Client: The target is a histidine kinase from Clostridium, and the binder is a nanobody.
Target sequence: MKSVLTQKELSERWGVTVKALTDWRRQGILQPIKNLPVIRYGLEYIQEIEVTTLEKFSPLDRKRMEIEIEKLKKENERLMSIVSNVLSEASKLIPYIK
Starting nanobody sequence: QVQLVESGGSLVQPGGSLRLSCAASGRSVSDFVMGWFRQAPGKEREFVAAILGRLGMINYADSAKGRFTLSRDNTKNTVYLQMNSLKPDDTAVYYCAAARPISRIDRPEKYDYWGQGTQVTVSS

The predicted pose of the binder on its target:
């Protein structure tokens, strides 16, 4: 099982030139594994780049959905607390009804 | 799904410049490998250039390097191919294409969505 890719392996995988990979590294958008005497790319990192074009939701859409879910959870908790307090306060009225 | 419409093809003199546009609808151009291919009479479709996904990495064919510039405007959902120093050999129908995932982007069979093509003619 290979956990890293050489420049040649990545160029063959994507169908791009090694020169293109060099340009992308220089531009700072392609990041090789740091602190190695040779240029290598982490397989997980490369797969993350590839997966972004396959996601059903953009990362922004996912973030928006996560924020909305958390908002609804907090509102649900608040509403349940209100119901609990109303029931508690209403029970205090039982002696006075009769 | 994504629909692609090319525009900007015309007749130009050798040494001239031309800018092709590929307007996309349905999905963002940043979700795809967006590529330009060309097909001269009697030849197979040839890779010209591609811009890869959200990171916007660009790869050029040798025939395009130094003369053509690929760019993308996400607000207009459009990819542009600026062609300079045009030669008669650049005469072809230029096609915009989109693919998922990033794999062998130099091969036309890897692209699932294609535009209708726009004719570029460089007179000798």
């Amino acid at each position: 099982m290979k956990s890293v890719l050489t420049q040649k392996e990545l160029s063959e995988r994507w169908g791009v030139t090694v020169k293109a990979l060099t340009d992308w590294r220089r531009q700072g958008i392609l990041q090789p594994i740091k602190n190695l005497p040779v240029i290598r790319y982490g397989l997980e990192y490369i797969q993350e780049i590839e997966v972004t074009t396959l996601e059903k939701f953009s990362p922004l859409d996912r973030k928006r959905m996560e924020i909305e879910i958390e908002k609804l959870k907090k509102e649900n908790e608040r509403l349940m607390s209100i119901v609990s307090n109303v029931l508690s306060e209403a029970s205090k009225l039982i002696p006075y009804i009769k | 799904q994504v629909q692609l419409v090319e525009s900007g093809g015309s007749l130009v003199q050798p040494g001239g410049s031309l800018r092709l546009s590929c307007a996309a609808s349905g999905r963002s151009v940043s979700d795809f490998v967006m590529g330009w291919f060309r097909q001269a009479p009697g030849k197979e479709r040839e890779f010209v250039a591609a811009i890869l996904g959200r990171l916007g990495m660009i790869n050029y064919a040798d025939s395009a390097k130094g003369r053509f510039t690929l760019s993308r405007d996400n607000t207009k959902n459009t990819v542009y191919l600026q062609m300079n120093s045009l030669k008669p050999d650049d005469t072809a129908v230029y096609y915009c294409a989109a693919a998922r995932p990033i794999s062998r982007i130099d091969r036309p069979e890897k692209y699932d969505y294609w535009g209708q093509g726009t004719q570029v003619t460089v007179s000798s």
Every structure and every verdict discussed here is computed; none is measured.

Client: Counting residues sequentially along each chain, the first variant carries two mutations: Arg27 to Glu in CDR1 and Ser103 to Tyr in CDR3. How does it fare?

Consultant: It is a better predicted binder than the starting design and becomes the parent sequence. Arg27 has no steady contact with the target, whereas Glu27 lightly touches the target's Lys56. Ser103 only grazes target residues Arg13 and Trp14, and Tyr103 stays in the same place, also with light contact. Elsewhere, the binder's Arg104 loses its packing on Gly15. A plausible reason for the gain is charge, since Glu27 is opposite in sign to Lys56, but the two mutations come together and neither can claim the credit.

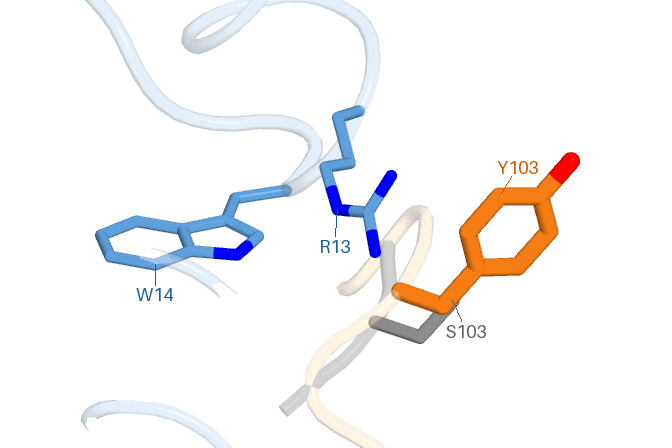
Ser103 to Tyr beside target residues Arg13 and Trp14, with the old side chain in gray, the new one in orange and the target in blue. Dashes in these pictures mark polar contacts in a single prediction; the text follows the consensus of the predictions, so the two can differ.

Client: Next, two CDR2 mutations on that parent: Leu52 to Pro and Ile58 to Leu. What happens?

Consultant: This variant is predicted to bind far more weakly, so the parent sequence stands. In the parent, Leu52 lightly touches Trp24 and Thr53 of the target, and the backbone of Ile58 hydrogen-bonds to Trp24. The variant's own placement is too uncertain to read new contacts from. Proline is the likelier culprit, because it is rigid and can disturb the loop's backbone, but the pair is not separated.

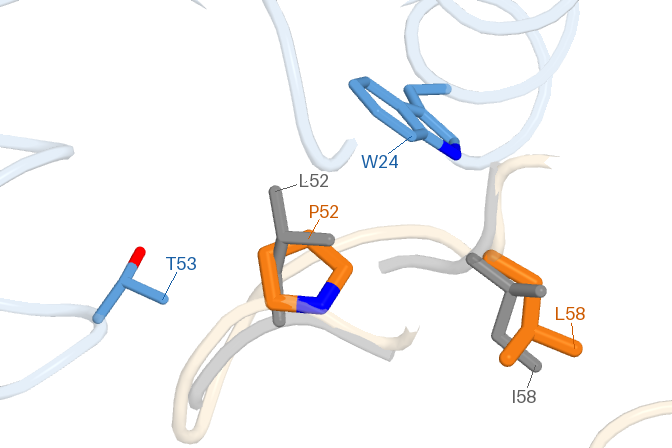
Ile58 to Leu and Leu52 to Pro, laid onto the earlier design's pose, near target residues Trp24 and Thr53.

Client: What about Leu52 to Ile in CDR2 together with Tyr103 to Lys in CDR3?

Consultant: A poorer predicted binder, and it is set aside. The parent's Leu52 sits lightly against Trp24 and Thr53, while Tyr103 touches Arg13 and Trp14. No reliable arrangement emerges for the variant. One inference is that Lys103 brings a positive charge close to the target's Arg13, which is also positive, and gives up the aromatic ring. How much Ile52 contributes is unknown.

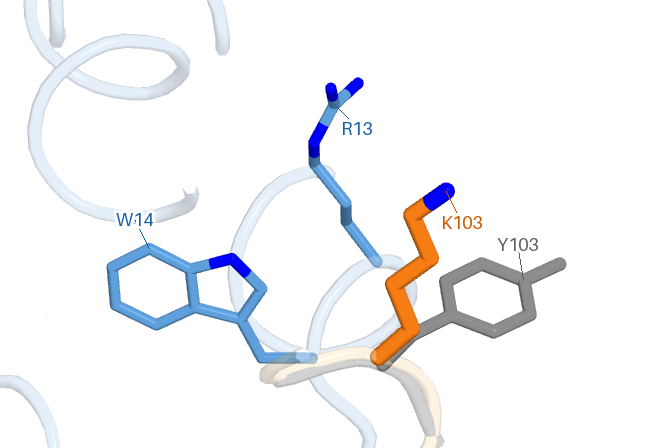
Tyr103 to Lys near target residues Arg13 and Trp14.

Client: Now Phe32 to Met in CDR1 with Ile102 to Tyr in CDR3. Does that pairing help or hurt?

Consultant: It hurts badly: binding is predicted to weaken by a large margin, and the parent sequence is kept. Ile102 packs against Trp14, Thr53 and Leu54 of the target, and Phe32 lightly touches Leu54. The variant's interface is not predicted clearly enough to say what replaces those contacts. Tyrosine is larger and more polar than isoleucine, so it may not fit the space Ile102 fills, though Met32 could share the blame.

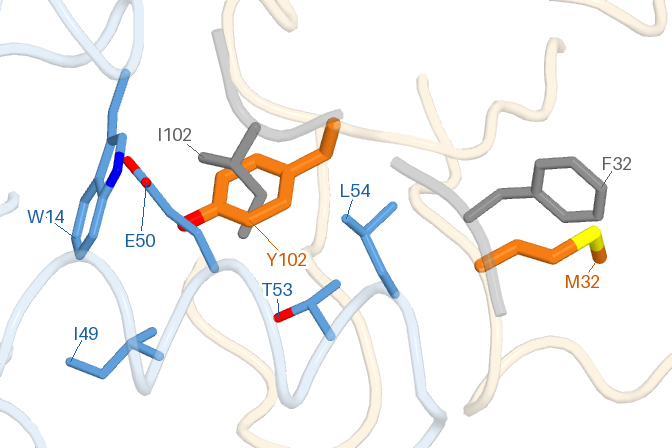
Ile102 to Tyr and Phe32 to Met near target residues Trp14, Ile49, Glu50, Thr53 and Leu54.

Client: A single mutation this time, Tyr103 to Phe in CDR3. The only difference is a hydroxyl group. Does it matter?

Consultant: Apparently so, since the variant is a poorer predicted binder and the parent sequence remains. Tyr103 touches Arg13 and Trp14 lightly, and the model does not settle on a dependable position for Phe103. With the ring retained and only the hydroxyl gone, the inference is that some polarity is useful at this spot beside Arg13.

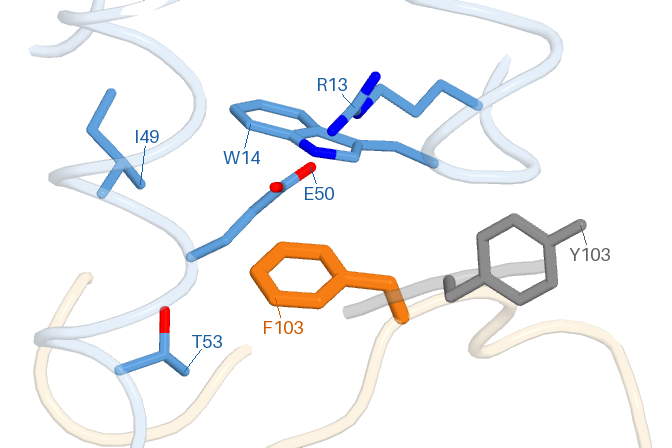
Tyr103 to Phe near target residues Arg13, Trp14, Ile49, Glu50 and Thr53.

Client: Two neighbors in CDR3 change next: Ile102 to Tyr and Tyr103 to Gly. The result?

Consultant: Predicted binding drops sharply, and the variant is not carried forward. The parent's Ile102 packs on Trp14, Thr53 and Leu54, and its Tyr103 touches Arg13 and Trp14. The replacements have no trustworthy placement. Glycine has no side chain with which to reach the target, and Tyr102 again puts a bulky polar group where a compact greasy one was. The two effects cannot be told apart here.

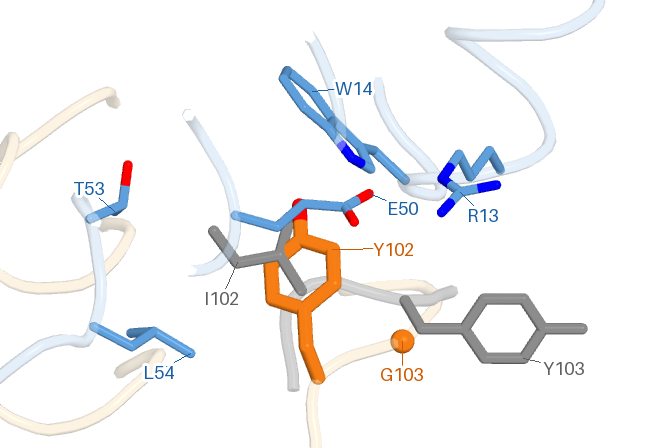
Ile102 to Tyr and Tyr103 to Gly, laid onto the earlier design's pose, near target residues Arg13, Trp14, Glu50, Thr53 and Leu54.

Client: Asp31 to Ser in CDR1 and Ile105 to Val in CDR3, then. Where does that land?

Consultant: This one is predicted to strengthen binding, and it becomes the new parent sequence. Asp31 packs on the target's Lys56; Ser31 makes lighter contact, spread over Leu54, Glu55 and Lys56. Ile105 pairs backbone to backbone with Trp14 and packs on Val16. Val105 keeps the pairing but loses the packing. Removing a negative charge next to the target's Glu55 may help, but that is an inference, and the contacts alone do not show why the pair wins.

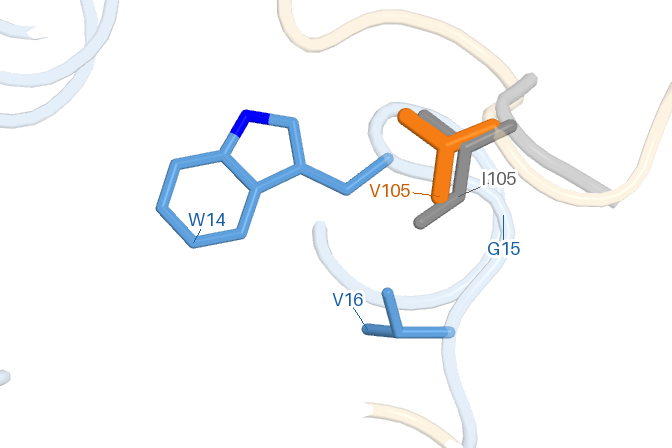
Ile105 to Val near target residues Trp14, Gly15 and Val16.

Client: Stay at that CDR1 position and take Ser31 to Ile. Is a greasy side chain welcome there?

Consultant: Not according to the prediction: it is a poorer binder, and Ser31 is retained. Ile31 makes a backbone hydrogen bond to Thr52 and packs on it, and Leu55, Pro101 and Ile102 of the binder gain packing on Ile49, Glu50 and Ile49 respectively. In exchange, the side chains of Arg54 and Asn59 lose hydrogen bonds to the backbone of Glu55 and Thr17, and Ile102 leaves Thr53. A likely reason is that a greasy side chain suits the charged surroundings of Glu55 and Lys56 less well than serine does.

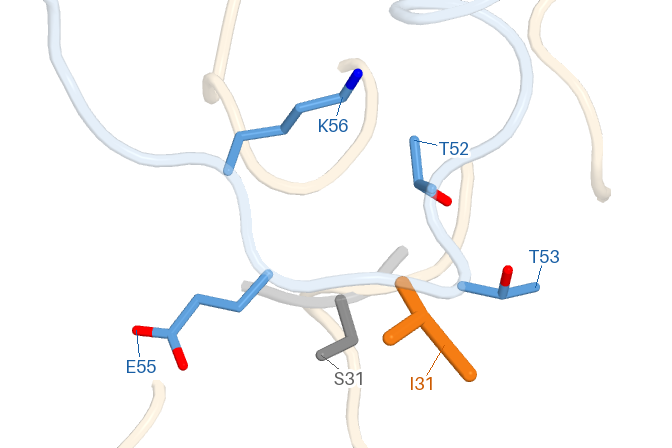
Ser31 to Ile near target residues Thr52, Thr53, Glu55 and Lys56.

Client: Val29 to Ile in CDR1 with Ile102 to Val in CDR3 looks conservative on both counts. How is it judged?

Consultant: As a much poorer predicted binder, so nothing changes in the parent sequence. Val29 has no steady contact with the target, while Ile102 packs on Trp14 and Thr53. The variant's pose is too unsure to compare directly. Valine is smaller than isoleucine and may fill the space beside Trp14 less fully, but Ile29 is not ruled out as a cause.

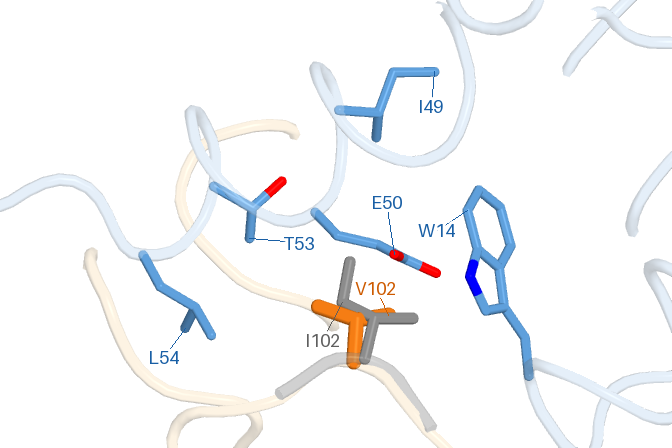
Ile102 to Val near target residues Trp14, Ile49, Glu50, Thr53 and Leu54.

Client: Arg100 to Thr in CDR3 swaps a long charged side chain for a short neutral one. What does it do?

Consultant: Very little: predicted binding is about the same, and the parent sequence is retained. Arg100 packs on Leu54, and its side chain hydrogen-bonds to that residue's backbone; Thr100 only brushes Thr52 and Lys56. Arg54 and Asn59 also lose their hydrogen bonds to Glu55 and Thr17, yet Ser31 gains a backbone hydrogen bond to Thr52, and Leu55 and Pro101 gain packing on Ile49 and Glu50. These gains may offset the losses, which suggests that Arg100 is not essential.

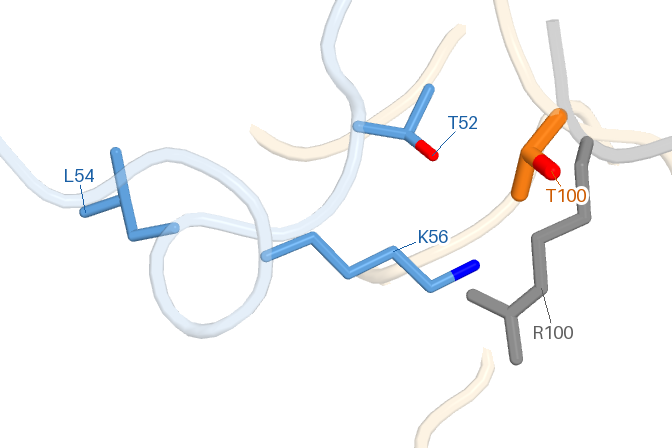
Arg100 to Thr near target residues Thr52, Leu54 and Lys56.

Client: Back to CDR3 for Tyr103 to Met. Can a flexible, greasy side chain do the job?

Consultant: The variant is a poorer predicted binder, so Tyr103 stays. Both side chains pack on the target's Arg13, which means that the listed contact does not explain the loss. What methionine lacks is tyrosine's ring and hydroxyl, and the inference is that the quality of the contact suffers even though its location is unchanged.

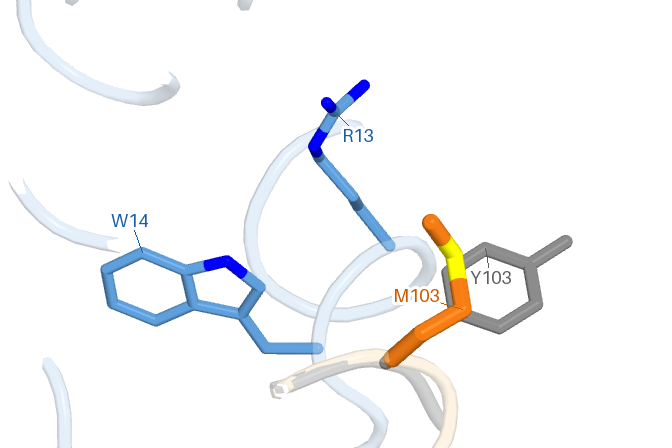
Tyr103 to Met near target residues Arg13 and Trp14.

Client: And Phe32 to Gly in CDR1?

Consultant: Predicted binding is much weaker, and the variant is dropped. Neither Phe32 nor Gly32 has steady contact with the target, but the whole pose shifts: Arg54 and Asn59 lose their hydrogen bonds to Glu55 and Thr17, and Ile102 no longer packs on Thr53. Phe32 probably acts from within the binder, its bulky ring helping to hold the loops in shape, whereas glycine leaves a gap and adds flexibility.

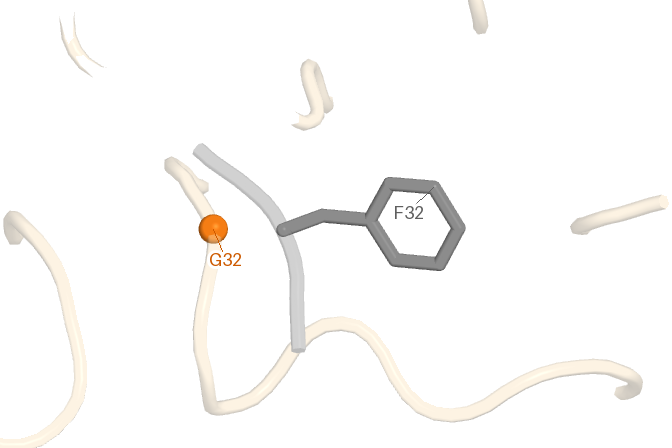
Phe32 to Gly, with no target residue close enough to be drawn.

Client: Ile102 to Val again, now with Lys110 to Glu, both in CDR3. Any different?

Consultant: No, this is another much poorer predicted binder, and the parent sequence holds. Ile102 packs on Trp14 and Thr53; Lys110 has no steady target contact. The variant gives no dependable pose. The smaller Val102 is again a reasonable suspect, though reversing the charge at position 110 could also do harm within the binder.

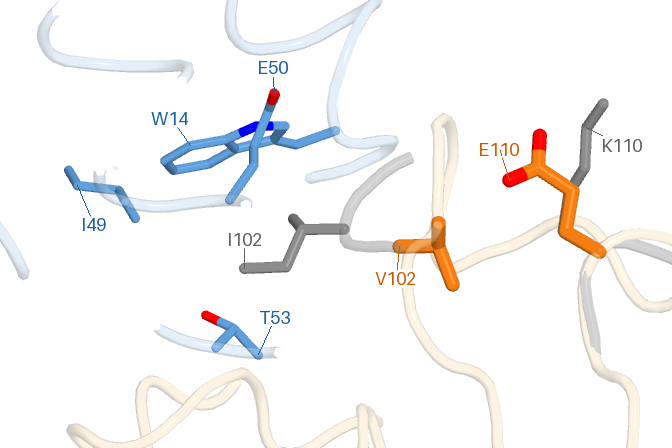
Ile102 to Val and Lys110 to Glu, laid onto the earlier design's pose, near target residues Trp14, Ile49, Glu50 and Thr53.

Client: Suppose Arg100 to Thr is combined with Ile102 to Val, again in CDR3?

Consultant: The combination is predicted to weaken binding greatly, and it is rejected. The parent's Arg100 holds Leu54 and its Ile102 packs on Trp14 and Thr53; the variant's own contacts cannot be read reliably. Since Thr100 alone leaves the prediction nearly unchanged, suspicion falls on the smaller Val102, or on the two acting together.

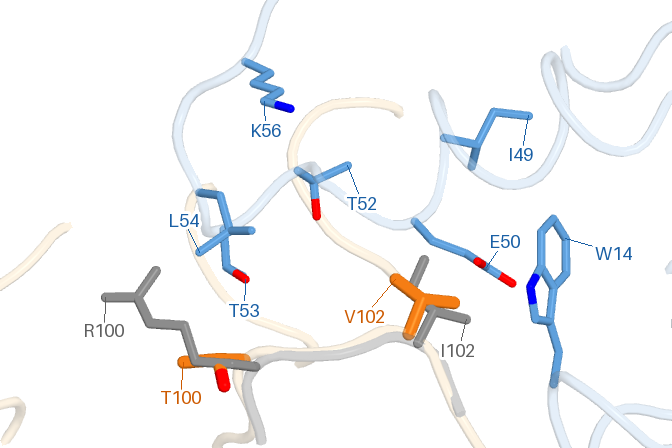
Ile102 to Val and Arg100 to Thr near target residues Trp14, Ile49, Glu50, Thr52, Thr53, Leu54 and Lys56.

Client: Ser31 to Gly in CDR1 removes the side chain altogether. What is the verdict?

Consultant: A poorer predicted binder, so serine keeps its place. Ser31 lightly touches Leu54, Glu55 and Lys56, while Gly31 reaches only Thr52, and weakly. Leu55 gains packing on Ile49, but Arg54 and Asn59 lose their hydrogen bonds to Glu55 and Thr17. Those same two bonds also vanish with Thr100, at little cost, so the missing polar side chain is the better guess.

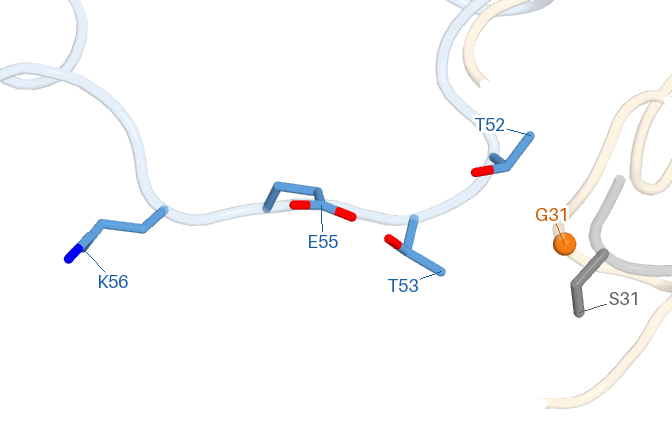
Ser31 to Gly near target residues Thr52, Thr53, Glu55 and Lys56.

Client: Ser30 to Arg in CDR1 with Ile58 to Val in CDR2. How does that pair do?

Consultant: It is predicted to bind less well, leaving the parent sequence in place. Position 30 touches Thr53 lightly with either residue. The clearer change is at position 58, where Ile58's backbone hydrogen bond to Trp24 gives way to light contact with Ala20 and Trp24. Losing that bond is a likely reason, although Arg30 also adds a positive charge.

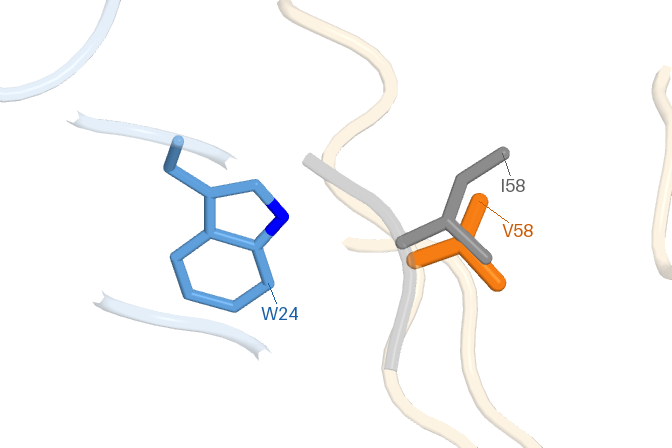
Ile58 to Val near target residue Trp24.

Client: Ile102 to Leu in CDR3, on its own. The two side chains are the same size, so is there any effect?

Consultant: A large one: the variant is a far better predicted binder and becomes the parent sequence. Ile102 packs on Trp14 and Thr53, while Leu102 keeps Trp14 and packs on Glu50 instead of Thr53. Both side chains are equally greasy but branch at different points, so shape is the probable reason. The contact list alone would not foretell so large a gain.

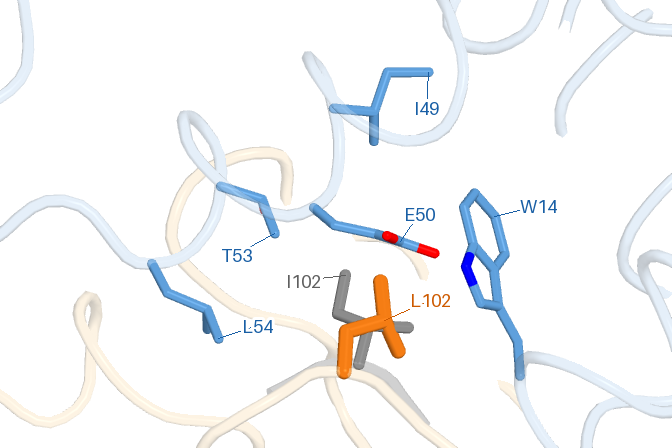
Ile102 to Leu near target residues Trp14, Ile49, Glu50, Thr53 and Leu54.

Client: On that parent, Gly53 to Phe and Ile58 to Thr, both in CDR2?

Consultant: Predicted binding falls steeply, and the variant is discarded. Gly53 lies lightly against Thr53 and Leu54 of the target, and Ile58 makes its backbone hydrogen bond to Trp24. No firm pose is available for the variant. A large ring in place of glycine may well crowd the close approach to the target, while Thr58 is smaller and more polar than isoleucine; either could be responsible.

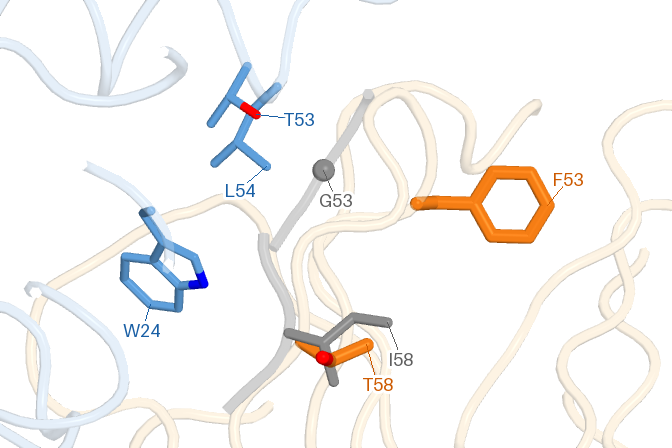
Ile58 to Thr and Gly53 to Phe, laid onto the earlier design's pose, near target residues Trp24, Thr53 and Leu54.

Client: Then Ile58 to Phe alone, in CDR2?

Consultant: Predicted binding is essentially unchanged, so the parent sequence stays as it is. Phe58 keeps the backbone hydrogen bond to Trp24. Elsewhere, Glu27 forms a salt bridge with Lys56 and Met57 packs on Thr53, but these additions bring no overall gain. The position seems to tolerate a large greasy side chain as long as the backbone bond survives.

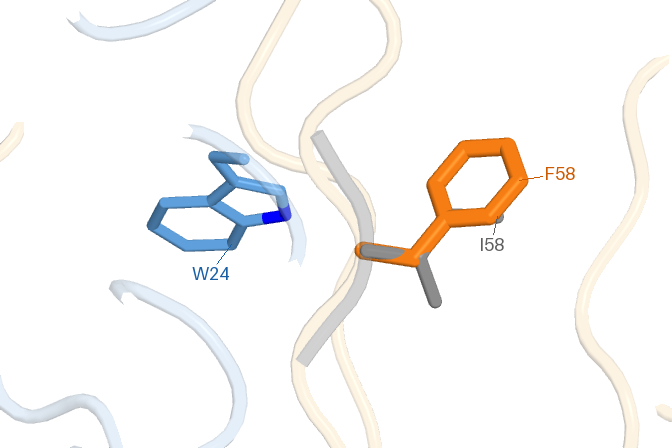
Ile58 to Phe near target residue Trp24.

Client: Which design is best overall, then?

Consultant: The one carrying Glu27, Ser31, Leu102, Tyr103 and Val105, which is predicted to be a far better binder than the starting design.
Best design sequence: QVQLVESGGSLVQPGGSLRLSCAASGESVSSFVMGWFRQAPGKEREFVAAILGRLGMINYADSAKGRFTLSRDNTKNTVYLQMNSLKPDDTAVYYCAAARPLYRVDRPEKYDYWGQGTQVTVSS

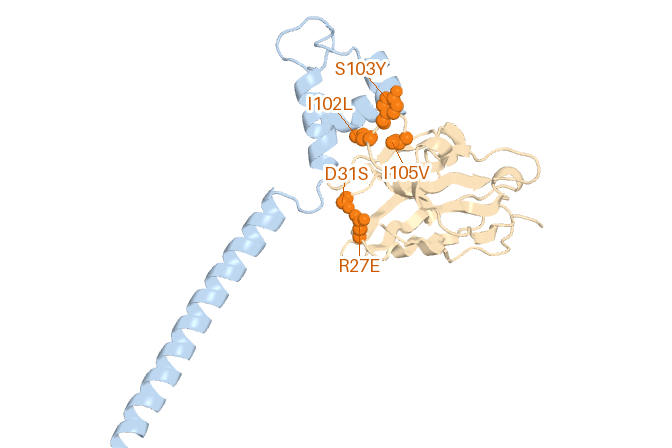
The whole final complex, with the target in pale blue, the binder in pale orange and the side chains that differ from the start as orange spheres.

Client: What does this target want from a binder?

Consultant: The predictions favor a greasy, well-shaped center with polar contacts around it. At position 102, beside Trp14 and Glu50, they favor leucine clearly over isoleucine. Valine and tyrosine appear there only in much poorer variants, always with a second mutation, so avoiding them is sensible but not proven.

At position 103, next to Arg13, tyrosine is favored. Phenylalanine and methionine each do worse alone, which points to a need for both ring and hydroxyl; lysine and glycine fail only in company. Position 105 pairs with Trp14 through its backbone, and valine is enough to keep that pairing.

In CDR2, position 58 should keep its backbone hydrogen bond to Trp24. Isoleucine and phenylalanine both do so, while leucine, valine and threonine occur only in losing pairs. Leu52 and Met57 add greasy contact with Trp24, Arg54 hydrogen-bonds around Thr53, Glu55 and Lys56, and Asn59 reaches the backbone of Thr17. Of these, only Leu52 is varied, never alone, so the others are best left as they are until tested. Proline at position 52 and a bulky residue at position 53 look risky.

In CDR1, a small polar serine at position 31 is favored over isoleucine and glycine, and Glu27 suits the nearby Lys56. Phe32 deserves protection even without steady target contact, because losing its ring to glycine is predicted to be very costly. Arg100, by contrast, has room to change.